# Side-chain changes in a minibinder against a bacterial DUF4157 domain-containing protein

The starting design was a 64-residue minibinder modelled against a bacterial DUF4157 domain-containing protein. All structures and binding effects described here came from calculation, with no experimental measurement.

Target: MTGAVPAALVASLLSVVHGYTGYPVPIDPPAVVLLPHAQLEAMACTHPCAVMGFAEPDGTIALDDTLRIGVDPAETSILVHELTHFLQRAAAHGAAATDCAAWLEREREAYDVQYRWLRDTAPNMREFSIRLARLGTHPMIPPCRPGQAAPADAPGIAPG

Starting design: QSYFYISSNDKKFLKKLKKELEEFAKEKGMDFVEEVEKTKDGTIIRHYTLKNKDLDIHVIVRQQ

Folding the sequences together gives this model.
Amino acid sequence: MTGAVPAALVASLLSVVHGYTGYPVPIDPPAVVLLPHAQLEAMACTHPCAVMGFAEPDGTIALDDTLRIGVDPAETSILVHELTHFLQRAAAHGAAATDCAAWLEREREAYDVQYRWLRDTAPNMREFSIRLARLGTHPMIPPCRPGQAAPADAPGIAPG
Amino acid sequence: QSYFYISSNDKKFLKKLKKELEEFAKEKGMDFVEEVEKTKDGTIIRHYTLKNKDLDIHVIVRQQ
């Protein structure tokens, strides 16, 4: 579905992320747009990649237009992940992660919020979500090498 | 139907993931299907479908 995610849904999910994290919600919520995969890939990656969502420098969140946001909880949880990054950056006054370790912690937190939301929101998927969480999110996030700089992009190859 | 997206190069994790999906499908009486394709850049995409009358779960795995 090409277009934008309704502002009411974005506000609702931001409220939930606030509840999980304690991060303040800014007065101006992010615009959330749906883009064809090729556009998303061109914006977020230097090579073909499986990016499903990322944040633009102006704070706009871009998601793959095949995601059924507000319909499929697993797909909607990708927006929850990106909204967690939005609040993380707002709490840091717009600052990007300073190194790979800081970036990894933001990713770990965003995945934690994403899977908590999915667990709490989709009772028919609850048992499956718990099993995925028990496998851990560590293998889904590339490890940091010593001295590695933070990746330039938001984590665009986000698992759902 | 629900779509989960996973990216990993950790072969031990990917083996555990497949086993966990198979076990879940058996426990819940679900059909389990694996479809594999290789992209131009050598990435392996594994598509797992777990389906019964109640659930239709898709897990899309990208392995480089």
């Amino acid at each position: 579905m090409t277009g934008a995610v309704p502002a009411a849904l974005v506000a609702s999910l931001l409220s939930v992320v606030h509840g999980y994290t304690g991060y303040p919600v800014p007065i101006d919520p992010p615009a959330v747009v749906l883009l064809p995969h090729a556009q998303l890939e061109a914006m977020a990656c230097t090579h073909p990649c499986a990016v499903m969502g990322f944040a633009e420098p102006d704070g706009t969140i871009a998601l793959d237009d095949t995601l059924r946001i507000g319909v499929d909880p697993a797909e909607t949880s990708i927006l929850v992940h990106e909204l967690t990054h939005f609040l993380q950056r707002a709490a840091a006054h717009g600052a990007a992660a300073t190194d790979c370790a800081a970036w990894l912690e933001r990713e770990r937190e965003a995945y934690d919020v994403q899977y908590r939301w999915l667990r709490d929101t989709a009772p028919n998927m609850r048992e499956f979500s718990i099993r995925l969480a028990r496998l851990g999110t560590h293998p889904m996030i590339p490890p940091c090498r010593p001295g590695q700089a933070a990746p330039a992009d938001a984590p665009g190859i986000a698992p759902g | 139907q629900s779509y989960f997206y996973i990216s990993s190069n950790d072969k031990k994790f990917l083996k555990k993931l497949k086993k966990e999906l198979e076990e879940f499908a058996k426990e819940k009486g679900m059909d389990f299907v694996e479809e594999v394709e290789k992209t131009k850049d050598g990435t392996i995409i594994r598509h797992y479908t777990l389906k019964n009358k109640d659930l239709d779960i898709h897990v899309i795995v990208r392995q480089q």

The binder met the target mainly through its first strand and first helix. On strand 1, F4 sat among the target's A74, L118, M125, F128 and L132, while Y5 reached a neighbouring hydrophobic patch. Helix 1 lay along the target helix bearing E127, F128, R131 and L135, and formed salt bridges through E20, E27 and K28. From strand 4, I57 and V59 also rested against target F128.

Each candidate carried one or more binder mutations and was compared with the running best, initially the starting design.

## The hydrophobic centre and strand 1

The first candidate was E23I+V59S. Binder E23 had only grazed target R131, whereas V59 had leaned on target F128. The pair underperformed in silico and could not be placed reliably on the target. Serine probably gave F128 less nonpolar cover, although E23I may have contributed.

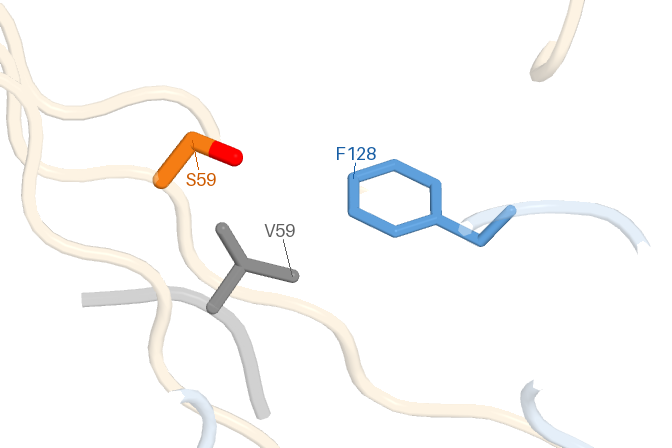
V59S near target F128, with the old side chain in gray, the new one in orange and target residues in blue. Throughout, dashed lines are the polar contacts of just the one model drawn; only those that persist from model to model count as bonds in the text.

In S2H+Y5I, the serine had touched target M125, and the tyrosine had lain against target M52, L67, I78 and G160 while hydrogen bonding to E75. Predicted binding was weaker, and the binding mode was uncertain. Isoleucine lacks tyrosine's reach and hydroxyl, a plausible cost that this pair could not separate from the effect of S2H.

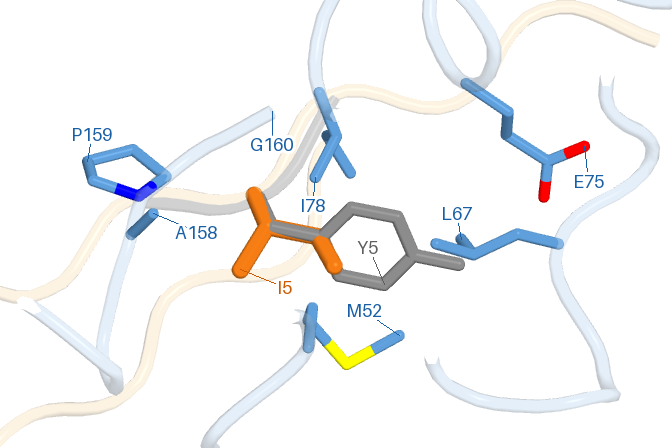
Y5I, laid onto the earlier design's pose, with target M52, L67, E75 and I78.

F4I changed only the ring enclosed by target A74, L118, M125, F128 and L132. This candidate was inferior by the score and had no dependable placement. Hydrophobicity alone was apparently insufficient, perhaps because a shorter, branched side chain could not fill the space of a flat ring.

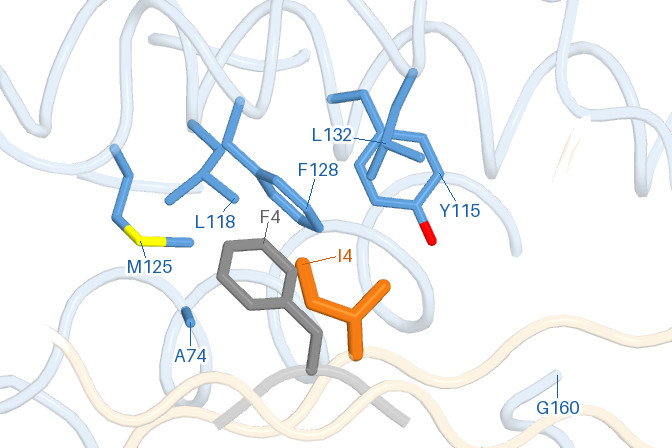
F4I among target A74, L118, M125, F128 and L132.

Y5F+F24L removed the hydroxyl from binder Y5, which had bonded to target E75, and the ring from F24, which had covered target E127, F128 and R131. It underperformed in silico, leaving the complex poorly defined. Either the missing hydroxyl or the smaller helix side chain could have been responsible.

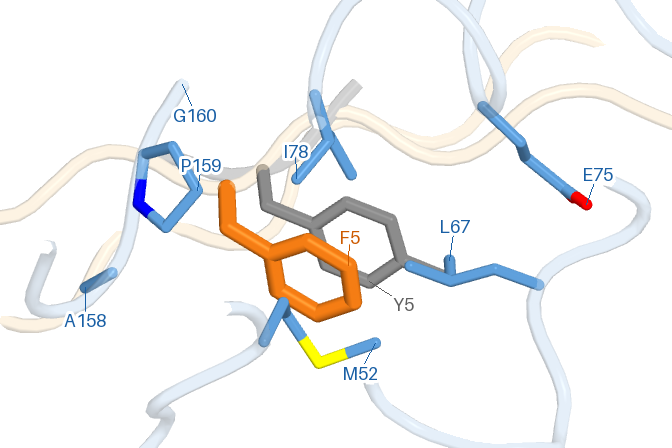
Y5F beside target M52, L67, E75 and I78.

## Strand 4 and the helix face

R62Q altered a strand 4 residue that had rested on target A50. Predicted binding was essentially unchanged, and the running best was retained. The glutamine touched target C49 and hydrogen bonded to the A50 backbone. Elsewhere, binder D41 gained contact with target H47, and binder S2 lost contact with target M125. The arginine's charge seemed dispensable at this edge.

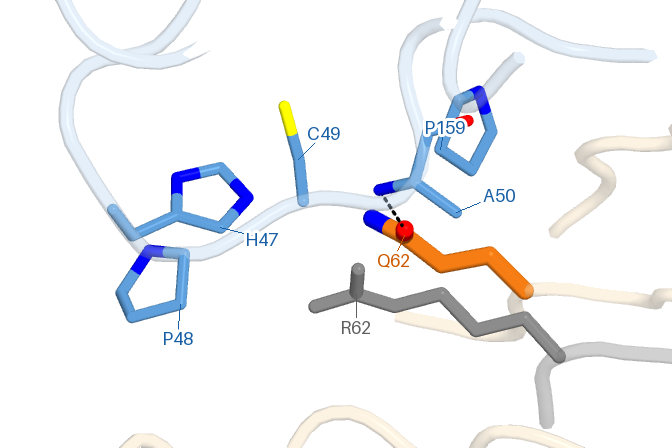
R62Q near target H47, P48, C49 and A50.

The next candidate was F13L+E27S+I57M+R62V. On the target, F13 had contacted L135, E27 had paired with R131 despite lying near the like-charged E127, I57 had touched M125 and F128, and R62 had met A50. The combination was inferior by the score and yielded no trustworthy arrangement. A smaller residue at 13 and a lost charge pair were possible causes, but neither was isolated.

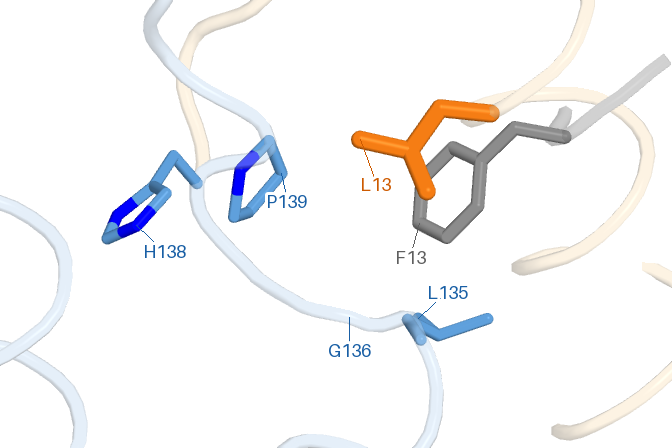
F13L beside target L135, G136, H138 and P139.

Q1E+Y5A+F13W+I57V involved Q1, whose backbone had bonded to target R68, along with Y5 in the target's M52, L67 and I78 patch, F13 on target L135, and I57 on target M125 and F128. Predicted binding was weaker, with no clear binding geometry. Alanine would leave most of the tyrosine's space empty, though the other mutations could not be judged separately.

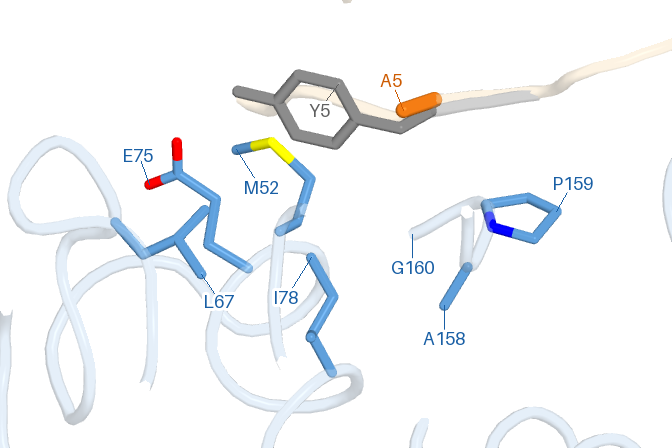
Y5A, laid onto the earlier design's pose, with target M52, L67, E75 and I78.

E27Y replaced the glutamate that had formed a salt bridge with target R131 while sitting close to target E127. It underperformed in silico, and its position on the target was unresolved. The attraction to R131 probably mattered more than relief from the neighbouring negative charge, although tyrosine's bulk may also have fitted poorly.

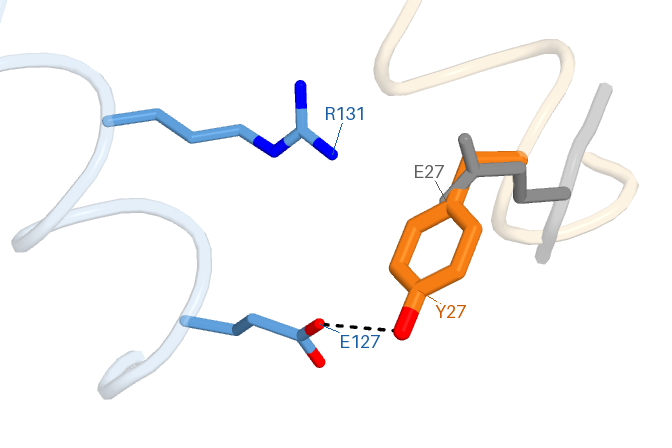
E27Y near target E127 and R131.

## The charged rim and flanking loops

Y3E changed a residue that had lain against target E75 and bonded through its backbone to target D72. Predicted binding was weaker, and no reliable complex emerged. A carboxylate beside these acidic target residues would be expected to meet repulsion.

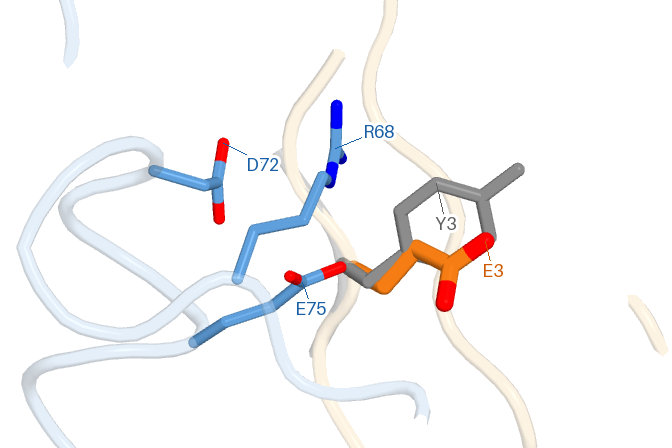
Y3E near target R68, D72 and E75.

Y3H+E20Y+F24V+D41E changed Y3 again, together with E20, which had formed a salt bridge with target R131 and touched L135. Binder F24 had covered target E127, F128 and R131, and D41 had only brushed target P48. The candidate was inferior by the score, with an uncertain binding mode. Removing both a charge and a ring from the helix face may have cost support around R131, but the effects were confounded.

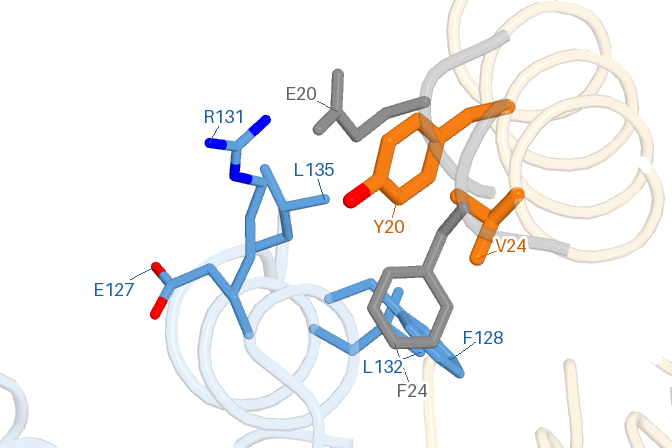
E20Y and F24V facing target E127, F128, R131, L132 and L135.

Y3R+S7Y paired another replacement of the tyrosine beside target D72 and E75 with a change to S7, which had made only marginal contact with target P139, M140 and P159. It outperformed the starting design in silico and became the running best. Binder R3 kept contact with target E75, although it came close to the like-charged R68 and no longer made the backbone bond to D72. Binder Y7 reached target A158. A positive charge may have suited the acidic rim, and the larger residue at 7 may have added useful surface, but their shares were unknown.

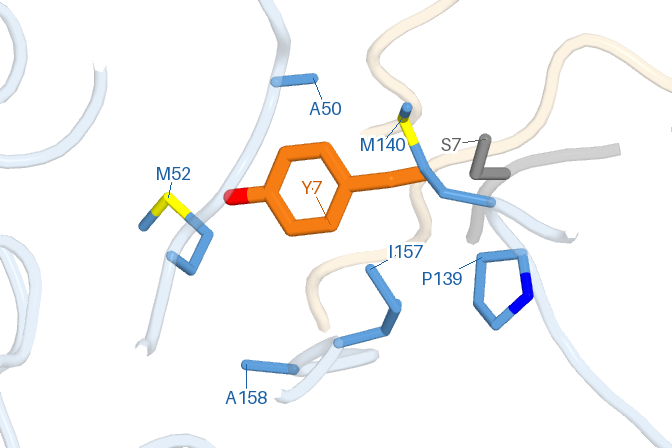
S7Y near target M52, P139, M140, I157 and A158.

On that background came I6L+F13W+E35K+D41S. Binder I6 had touched target P139, F13 had touched target L135, E35 had lacked a persistent target contact, and D41 had skimmed target P48. Predicted binding was stronger, and all four mutations were carried forward. Binder W13 spread across target L135, P139 and M140 and hydrogen bonded to the backbone of L135 and G136. Binder L6 met target M140, and the R3 backbone regained its bond to target D72, while K35 and S41 made no lasting contact. Tryptophan's broad ring and NH donor offered the most evident explanation, though F13W was never tested alone. Its earlier appearance alongside Y5A showed how a combination can obscure a possibly useful mutation.

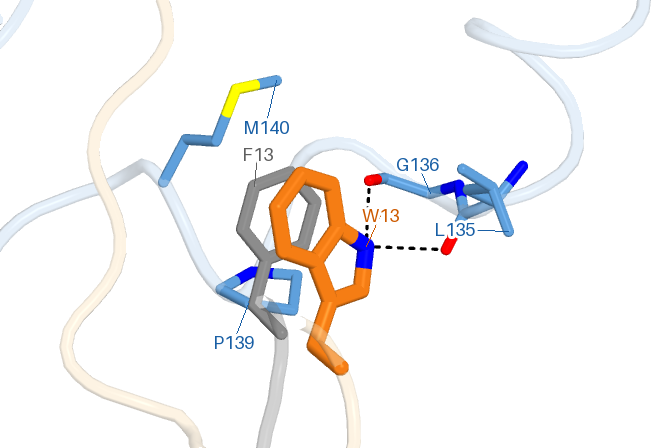
F13W beside target L135, G136, P139 and M140.

## The N-terminal strand and its helix neighbours

S2H was next made alone. In the running best, binder S2 had hydrogen bonded to target D72 and touched M125. The candidate was superior by the score and became the running best. Histidine preserved both interactions and added a hydrogen bond to target N124, while binder R3 gained one to the target T66 backbone. Binder Y5, D10 and L55 lost their packing against target E75, P139 and N124, respectively. The longer polar side chain probably helped by bridging D72 and N124. This cast suspicion on Y5I in the earlier S2H+Y5I pair, although the background had since changed.

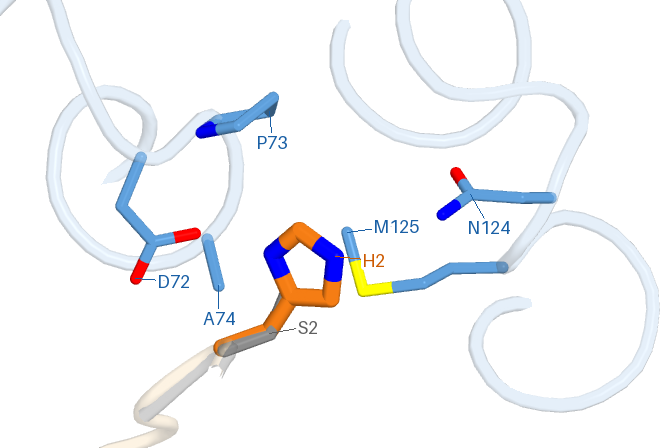
S2H among target D72, P73, A74, N124 and M125.

In Y5Q+L21Y+E27Q+Q64Y, binder Y5 had occupied the target's M52, L67 and I78 patch and shared a backbone hydrogen bond with G160. Binder L21 had touched target F128, E27 had paired with target R131, and Q64 had lain just within reach of target H47 and P48. Predicted binding was much weaker, and the complex could not be modelled with confidence. A polar residue in the hydrophobic patch, crowding at F128 and a neutralized salt bridge were all possible reasons.

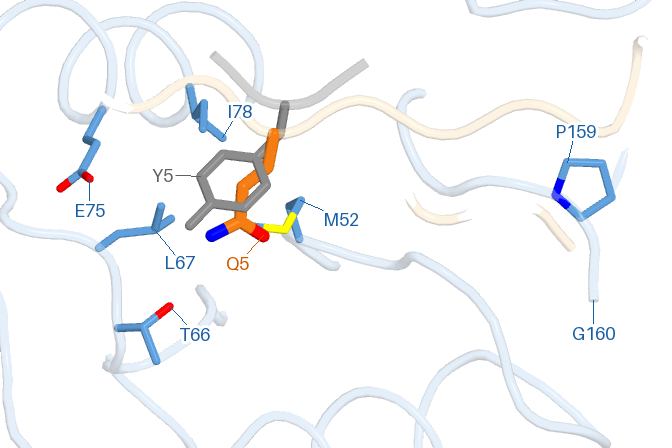
Y5Q near target M52, L67, E75, I78 and G160.

H2L+W13I replaced the histidine bonded to target D72 and N124 and the tryptophan bonded to the backbone of target L135 and G136. It underperformed in silico by a wide margin and had no well-defined placement. Neither aliphatic side chain can hydrogen bond, so both sites probably lost polar support.

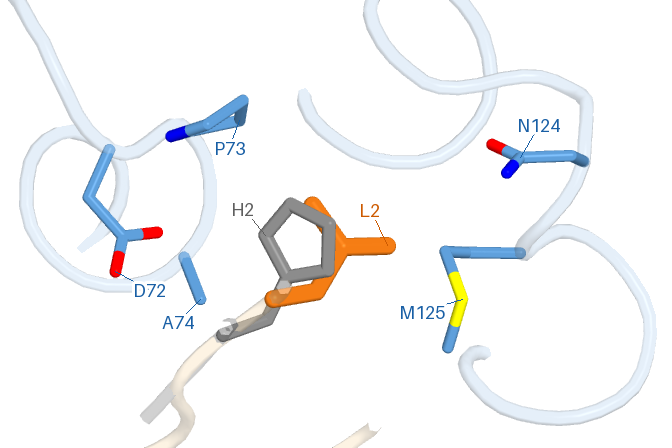
H2L near target D72, N124 and M125.

H2L+K28Y combined the same histidine replacement with a change to K28, the salt-bridge partner of target E127. This candidate was far inferior by the score, and its binding geometry was unclear. The shared H2L was consistent with a need for polarity at position 2, but the loss of lysine's charge could also have explained the result.

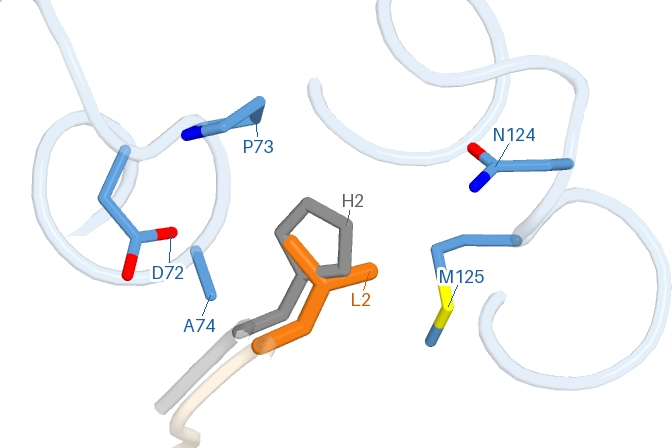
H2L beside target D72, P73, A74, N124 and M125.

## The target's acidic rim and L135 patch

R3Y+W13F restored two starting residues. Binder R3 had by now formed a salt bridge with target E75 as well as its bond to the T66 backbone, and W13 had bonded to the backbone of target L135 and G136. Predicted binding was much weaker. Binder Y3 still met target D72 and E75, F13 still covered target L135, P139 and M140, and L55 regained contact with target N124. However, the salt bridge and the bonds to the target's T66, L135 and G136 were gone. Because packing largely survived, these polar interactions were the likely difference, though the two positions could not be weighed separately.

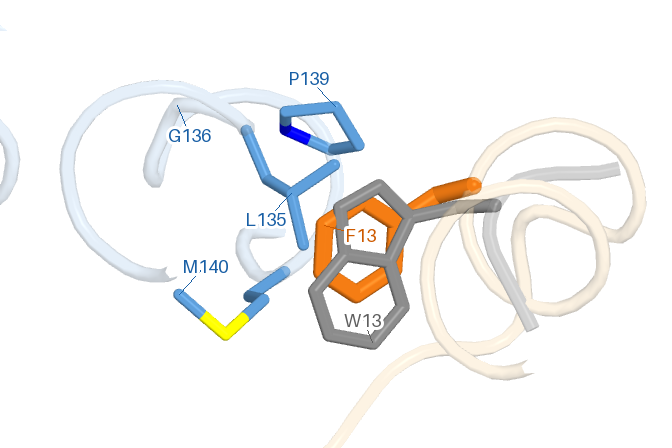
W13F against target L135, G136, P139 and M140.

R3Y+L6M+W13F+Q64N repeated those reversions and also changed L6, which had rested on target M140 and G160, and Q64, which had grazed target H47 and P48. It underperformed the running best greatly in silico. The same polar interactions disappeared, and F13 reached only target L135 and P139. Binder M6 shifted to target L132, N64 brushed target A50, and Y5 and Y7 gained packing against target E75 and I157, respectively. These added contacts apparently did not compensate for the reversions.

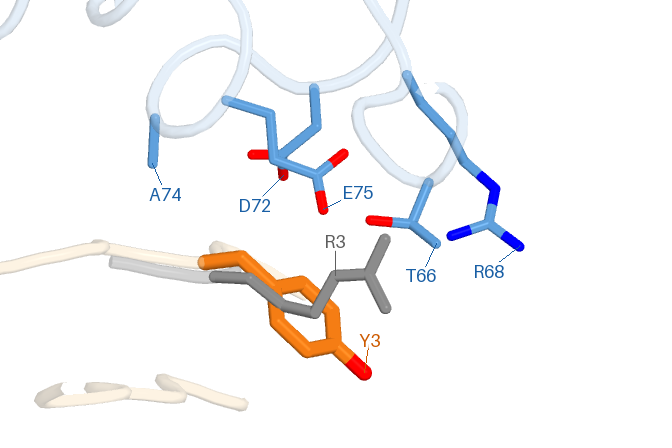
R3Y near target T66, R68, D72, A74 and E75.

## The final design and the target's preferences

The overall best carried S2H+Y3R+I6L+S7Y+F13W+E35K+D41S. Its predicted binding was much stronger than that of the starting design, and its interface was modelled with confidence.

Final design: QHRFYLYSNDKKWLKKLKKELEEFAKEKGMDFVEKVEKTKSGTIIRHYTLKNKDLDIHVIVRQQ

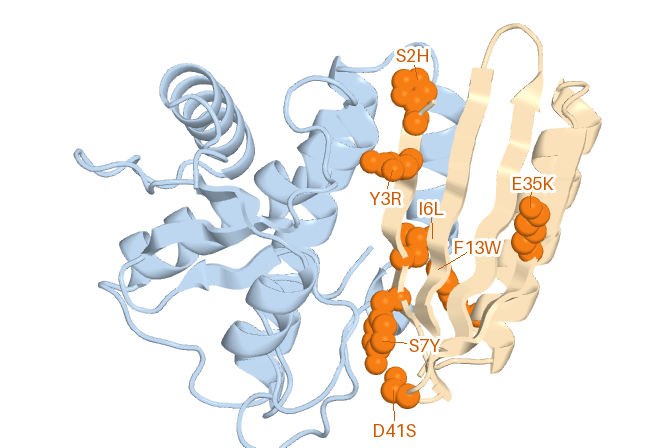
The whole final complex, with the target in pale blue, the binder in pale orange and side chains that differ from the start as orange spheres.

The predictions favored a hydrophobic centre bordered by matched polar groups. On binder strand 1, that meant phenylalanine at 4 in the target's L118, M125, F128 and L132 pocket, and tyrosine at 5 against target M52, L67 and I78. Beside them, histidine at 2 bridged target D72 and N124, and arginine at 3 paired with target E75. Leucine at 6 and tyrosine at 7 extended contact to target M140 and A158.

On binder helix 1, the predictions favored tryptophan at 13, which offered both a broad surface and a donor for the target backbone near L135. The best design also kept acids at 20 and 27 facing target R131, lysine at 28 facing target E127, and hydrophobic L21, F24, I57 and V59 around target F128. Binder position 62 tolerated glutamine.

The clearest changes to avoid, each tested alone, were isoleucine in place of the ring at 4, an acid at 3, and tyrosine in place of the acid at 27. With the weaker evidence of combined mutations, the predictions also disfavored replacing Y5, shrinking F24, or removing the hydrogen-bonding side chains at 2 and 13.